Researcher: How does a nanobody grip a patch that mixes greasy side chains, charges and exposed backbone? That is the problem posed by the strands and adjoining loop of this Smr domain protein from Bacillota.

The target sequence is: MNRKGGMTMIRYVTAQQVEIDIHEMKREQAKKYLERFLSSANGNVREVTVIHGFSGGTVLRDMVQKGLKHHRIKAKLRSFNPGITILELN

The starting nanobody is: EVQLVESGGRLVRTGGSLRLSCAASGDISSIDRMGWFRQAPGKEREVVADIFSDSSITWHADFVKGRFTISRDNAKNTVYLQMNSLKPEDTAVYYCAAMVEVTGGRFQEHWGQGTQVTVSS

Modeller: All structures and binding effects here are computed predictions, not experimental findings. Numbering runs sequentially along each chain, without an antibody scheme.

At the start, binder Arg33, Phe37, Val47, Asp50, Ala97 and Met99 surround target Phe80 in the loop. Binder Phe52, Ile57 and Trp59, all in CDR2, reach the neighbouring strands.

Researcher: What happens with the binder mutations p.Arg33Met, p.Asp50Asn and p.Met99Ile?

Modeller: They are predicted to be very harmful. Arg33 normally hydrogen-bonds to the backbone of target Arg78, Asp50 bonds to target Ser79 and the Phe80 backbone, and Met99 rests against Phe80. A methionine side chain cannot replace arginine's bond, which may contribute, but the mutant has no reliable pose to inspect.

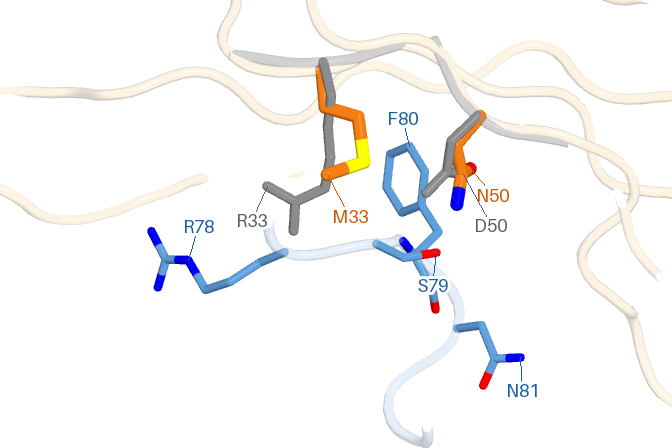
Mutations p.Arg33Met and p.Asp50Asn are overlaid on the earlier pose, with old side chains gray, new ones orange and target Arg78 to Asn81 blue. Only one of the repeated predictions is pictured each time, with dashes for its possible hydrogen bonds; the description keeps to bonds found in a majority of the models.

Researcher: And p.Arg33Leu with p.Ile57His?

Modeller: That pair is predicted to be harmful. Ile57 lies across target Glu47, Leu77, Ile86 and Glu88. The new contacts are uncertain, but polar histidine may suit that surface less well, and leucine has no side-chain donor for the target backbone.

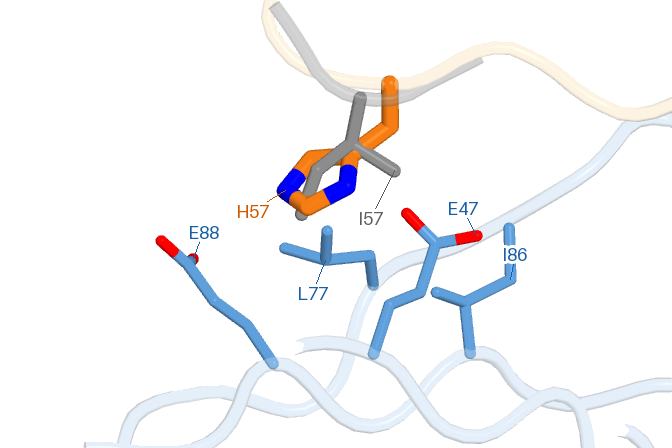
Mutation p.Ile57His is shown beside target Glu47, Leu77, Ile86 and Glu88.

Researcher: What about p.Arg33Met with p.Ala98Phe?

Modeller: The prediction is strongly harmful, with no dependable placement. Methionine again removes a hydrogen-bond donor. Ala98 only grazes target Phe80, and a bulky ring there might disturb the binder's CDR3.

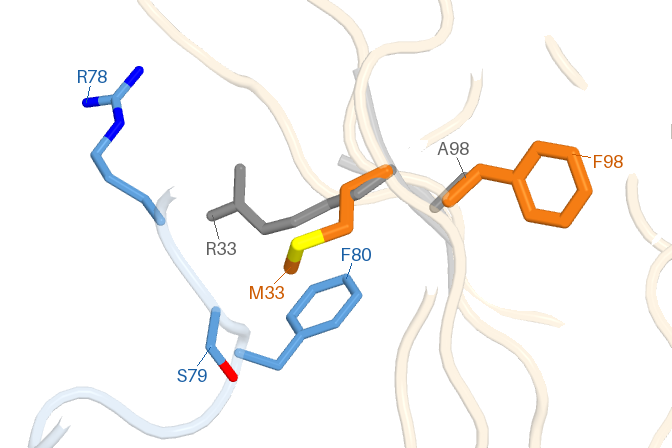
Mutations p.Arg33Met and p.Ala98Phe are laid onto the earlier pose near target Arg78, Ser79 and Phe80.

Researcher: How do p.Arg33Gly, p.Phe52Met and p.Ser55Lys fare?

Modeller: Together they are predicted to be very harmful. They remove the arginine and the ring covering target Leu77, Arg78, Ser79 and Ile86, while lysine replaces a serine at the fringe. Lost packing is plausible, though the new arrangement is unresolved.

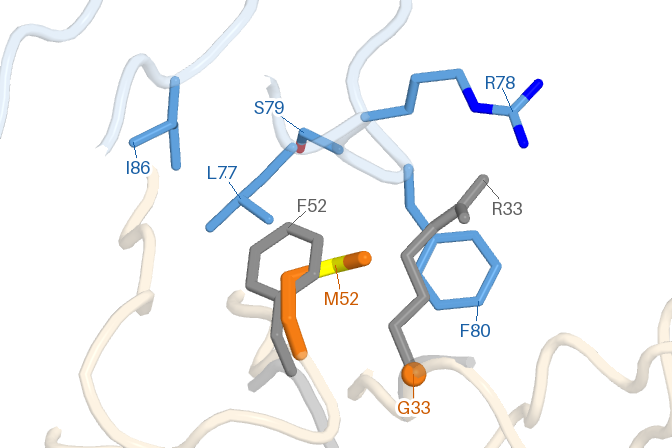
Mutations p.Phe52Met and p.Arg33Gly are overlaid on the earlier pose by target Leu77 to Phe80 and Ile86.

Researcher: What of p.Arg33Asn with p.Asp54Glu?

Modeller: This pair is predicted to be helpful, and the mutant becomes the current lead. Asn33 keeps the bond to the target's Arg78 backbone and the contact with Phe80, while giving up packing against Arg78. Glu54, like the aspartate before it, makes no lasting contact. Elsewhere, binder Ser55 gains a hydrogen bond to target Glu88, and binder Glu109 meets Phe80. Those additions may explain the gain, but neither mutation can be credited alone.

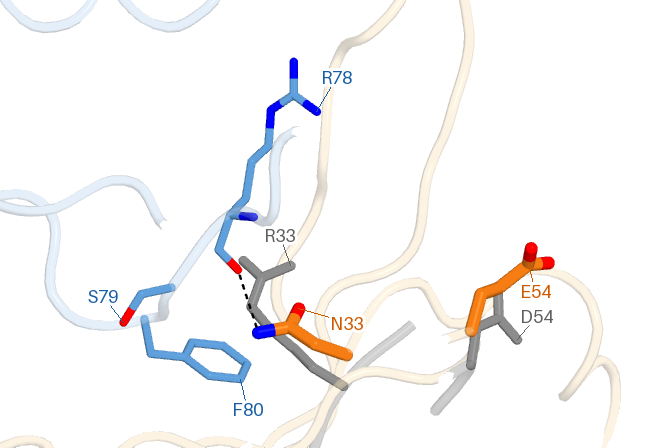
Mutations p.Arg33Asn and p.Asp54Glu appear with target Arg78, Ser79 and Phe80.

Researcher: From that lead, what do p.Asn33Arg, p.Ser56Gly and p.Ala98Met do?

Modeller: They are predicted to be helpful and are carried forward with Glu54. Arg33 again lies against target Arg78 while bonding to its backbone. Position 56 still has no steady contact, and Met98 only brushes target Phe80, as alanine does. The binder loses Ser55's bond to Glu88, along with packing by its Trp59 and Phe107 on target Ile86 and Arg78 respectively. The contacts alone therefore do not explain the improvement.

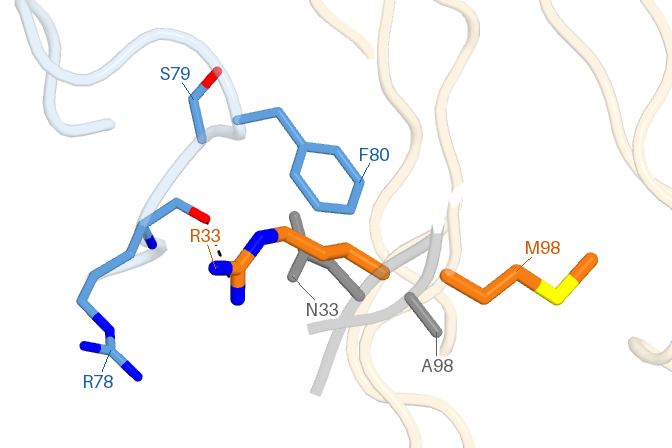
Mutations p.Asn33Arg and p.Ala98Met are drawn near target Arg78, Ser79 and Phe80.

Researcher: What follows from p.Arg33Tyr, p.Gly35Val and p.Ile57His?

Modeller: A very harmful effect is predicted, without a trustworthy pose. The mutant replaces two well-connected side chains and adds a branched one where Gly35 skims target Phe80. Crowding around that ring is one possible cause.

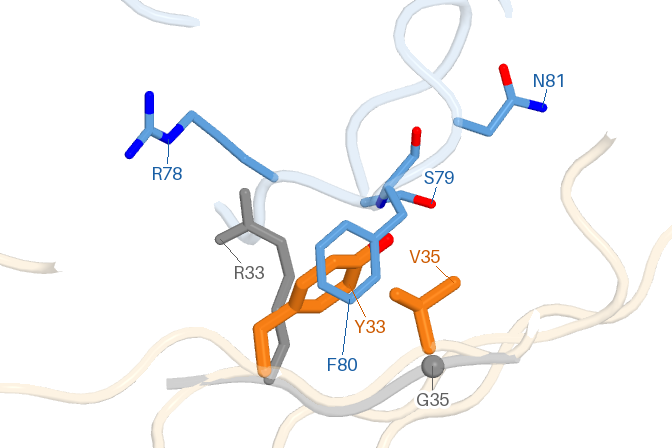
Mutations p.Arg33Tyr and p.Gly35Val are placed on the earlier pose beside target Arg78 to Asn81.

Researcher: And p.Met34Tyr with p.Ile57Tyr?

Modeller: These are predicted to be highly harmful. Met34 hardly meets target Phe80 and probably supports the binder's core, which tyrosine could strain. Tyr57 may fit poorly where isoleucine covers target Leu77 and Ile86, but the geometry is too uncertain to tell.

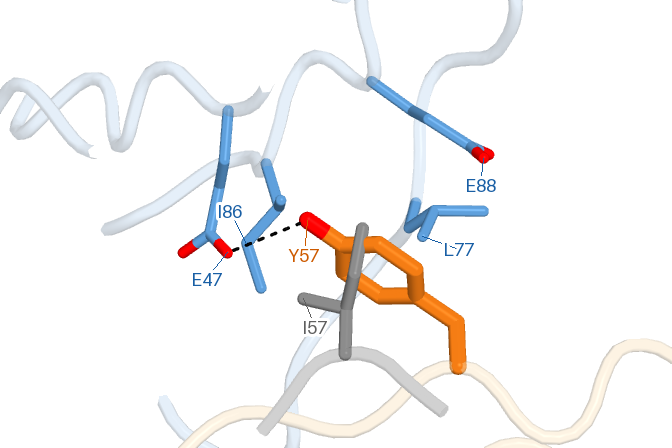
Mutation p.Ile57Tyr is shown with target Glu47, Leu77, Ile86 and Glu88.

Researcher: How about p.Ser29Pro with p.Phe52Trp?

Modeller: The combination is predicted to be helpful, and both join the current lead. Just before the change, Phe52 contacts target Leu77, Arg78 and Ser79. Trp52 keeps these, reaches Ile86 and hydrogen-bonds to the Arg78 backbone. Its larger ring and NH group seem suited to a greasy patch beside exposed backbone. Position 29 makes no steady contact either way, though proline could contribute by stiffening CDR1.

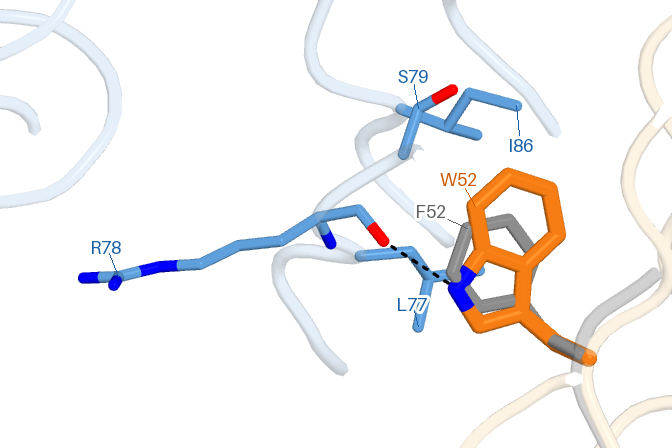
Mutation p.Phe52Trp appears among target Leu77, Arg78, Ser79 and Ile86.

Researcher: What do p.Ile57Leu, p.Trp59Leu and p.Met99Val give?

Modeller: They are predicted to be very harmful. In the lead, Ile57 covers the strands, Trp59 lies on target Asn81 and Ile84, and Met99 touches Phe80. No clear pose emerges, but all the replacements are hydrophobic, suggesting that shape and reach matter too.

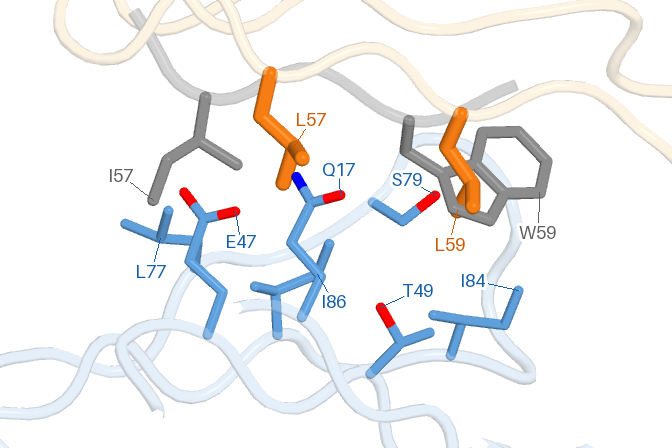
Mutations p.Ile57Leu and p.Trp59Leu are shown with target residues including Leu77, Ile84 and Ile86.

Researcher: And p.Arg33Asn combined with p.Ile57Thr?

Modeller: Here the prediction is strongly harmful. Asn33 keeps its backbone bond but stops packing against target Arg78. Thr57 retains target Leu77 and Ile86, exchanging packing on Glu47 and Glu88 for a hydrogen bond to Glu88. Binder Ser55 also bonds to Glu88, and binder Met99 and Phe107 reach Arg78. Since Asn33 appears in an earlier helpful mutant, suspicion falls on threonine's smaller nonpolar surface, although the backgrounds differ.

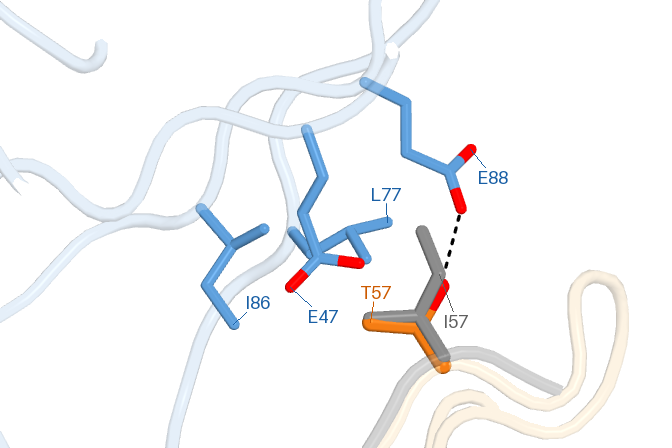
Mutation p.Ile57Thr is drawn against target Glu47, Leu77, Ile86 and Glu88.

Researcher: What about p.Met34Ile with p.Trp52Leu?

Modeller: That pair is predicted to be very harmful, leaving the placement unclear. Leucine can supply neither tryptophan's broad face nor its bond to the target's Arg78 backbone. Ile34 might also alter the binder's internal packing.

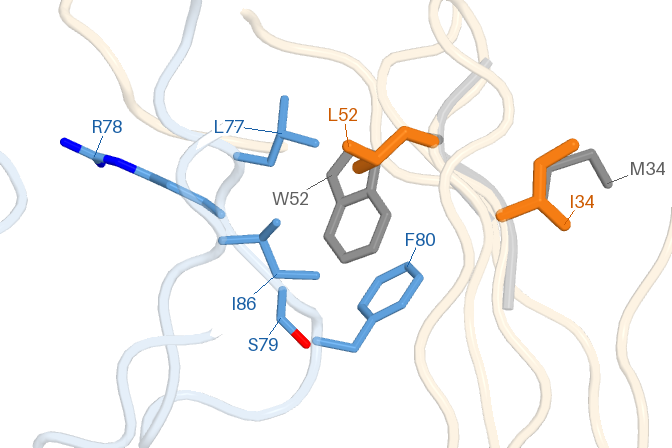
Mutations p.Trp52Leu and p.Met34Ile are overlaid on the earlier pose near target Leu77 to Phe80 and Ile86.

Researcher: And p.Trp52Tyr with p.Ala97Ile?

Modeller: Those are predicted to be highly harmful as well. Tyr52 bonds to the target backbone at Arg78 and Ser79 and still lies against Leu77 and Arg78, but loses packing on Ser79 and Ile86. Ile97 contacts target Phe80, as alanine does. Reduced coverage or extra bulk beside Phe80 could outweigh the added hydrogen bonding.

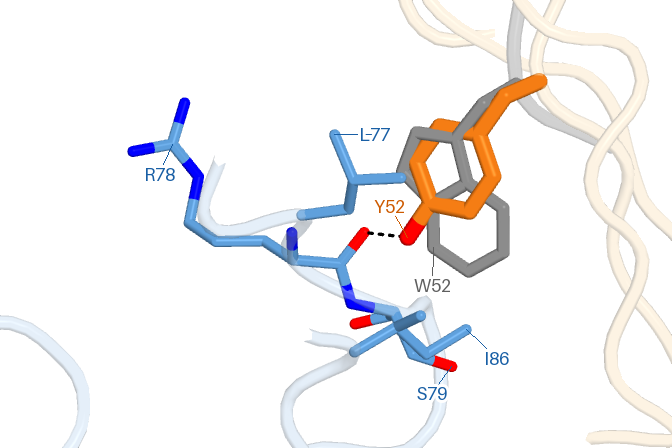
Mutation p.Trp52Tyr is shown beside target Leu77, Arg78, Ser79 and Ile86.

Researcher: How does the mutant with p.Arg33Met, p.Ile57His and p.Met98Val compare?

Modeller: Its changes are predicted to be very harmful, and its contacts cannot be assigned. Met98 has little contact to lose, so the likelier causes are the loss of Arg33's bond to the target loop and Ile57's fit on the strands.

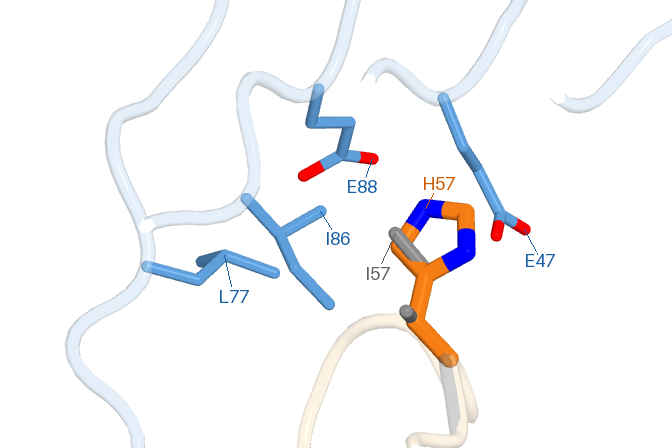
Mutation p.Ile57His is laid onto the earlier pose by target Glu47, Leu77, Ile86 and Glu88.

Researcher: What happens with p.Asp50Val and p.Thr58Phe?

Modeller: A strongly harmful effect is predicted, with no settled pose. Valine cannot reproduce Asp50's hydrogen bonds to target Ser79 and the Phe80 backbone. Thr58 only grazes target Ile86, but a ring there may carry its own cost.

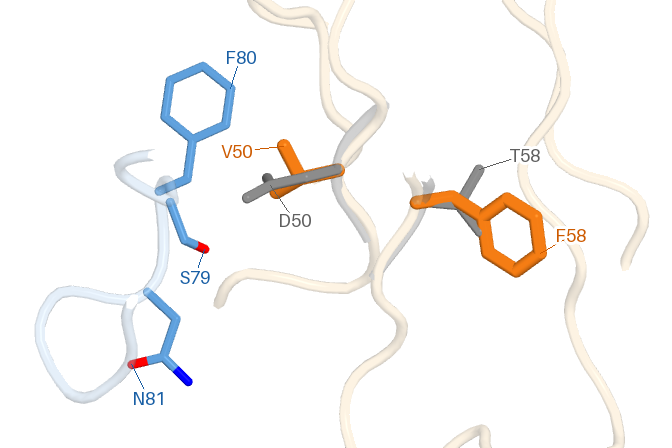
Mutations p.Asp50Val and p.Thr58Phe are placed on the earlier pose near target Ser79, Phe80 and Asn81.

Researcher: And p.Asp32Glu with p.Trp59Leu?

Modeller: They are predicted to be very harmful. Glu32 loses aspartate's faint contact with target Arg78. Leu59 still meets target Ile84 but no longer reaches Asn81, suggesting that tryptophan is useful for spanning strand and loop.

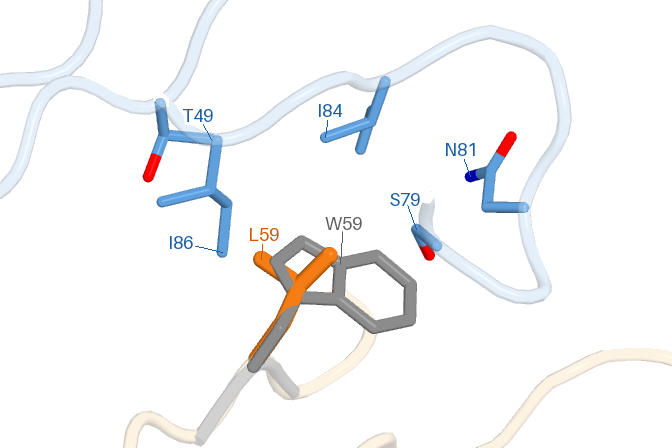
Mutation p.Trp59Leu appears with target Thr49, Ser79, Asn81, Ile84 and Ile86.

Researcher: What of p.Arg33Gln with p.Ile57Ser?

Modeller: The prediction is again highly harmful. Glutamine could in principle bond to the target backbone as Arg33 does, while serine offers little to cover target Leu77 and Ile86. Without a reliable pose, that remains chemical inference.

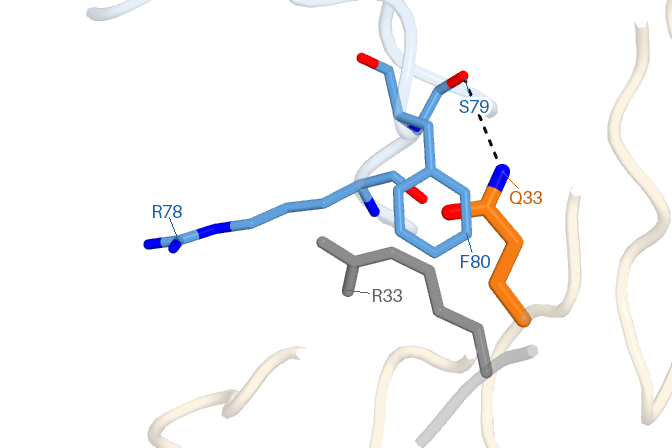
Mutation p.Arg33Gln is drawn beside target Arg78, Ser79 and Phe80.

Researcher: And p.Gly35Ala with p.Ile57Leu?

Modeller: Even these modest changes are predicted to be very harmful, with no convincing placement. An added methyl at binder position 35 may crowd target Phe80, and leucine's shifted branch may fit the strands poorly. The two effects cannot be separated.

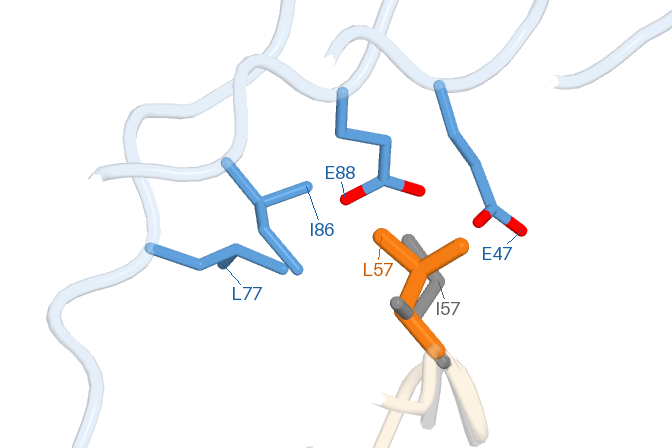
Mutation p.Ile57Leu is overlaid on the earlier pose near target Glu47, Leu77, Ile86 and Glu88.

Researcher: Which design ranks best overall?

Modeller: The lead carrying p.Ser29Pro, p.Phe52Trp, p.Asp54Glu, p.Ser56Gly and p.Ala98Met. It is predicted to be far better than the start, with a confidently modelled interface.

Its sequence is: EVQLVESGGRLVRTGGSLRLSCAASGDIPSIDRMGWFRQAPGKEREVVADIWSESGITWHADFVKGRFTISRDNAKNTVYLQMNSLKPEDTAVYYCAMMVEVTGGRFQEHWGQGTQVTVSS

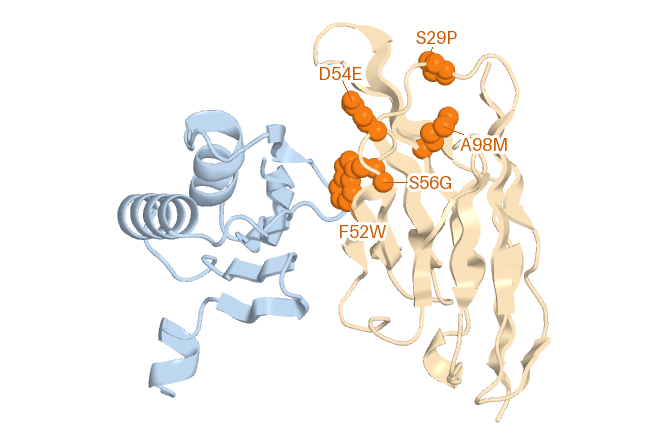
The final complex shows the target in pale blue and the binder in pale orange, with side chains that differ from the start as orange spheres.

Researcher: So what does this target want from a binder?

Modeller: The predictions favor enclosing target Phe80 with binder Phe37, Val47, Ala97 and Met99, while Arg33 and Asp50 hydrogen-bond to the loop around it. Asparagine can also make the bond at 33, though with less packing. Along the strands, they favor tryptophan at binder position 52 for coverage plus a backbone bond, isoleucine at 57 over target Leu77 and Ile86, and tryptophan at 59 spanning target Asn81 and Ile84. Binder Lys65 keeps a salt bridge to target Glu19, though no mutant probes its value.

They disfavor added bulk at binder positions 35 and 97, nonpolar replacements at 33 and 50, smaller side chains at 52 and 59, and exchanging Ile57 even for leucine. Because the mutations come in groups, each preference is an inference, but together they favor hydrogen bonds that come without sacrificing close packing.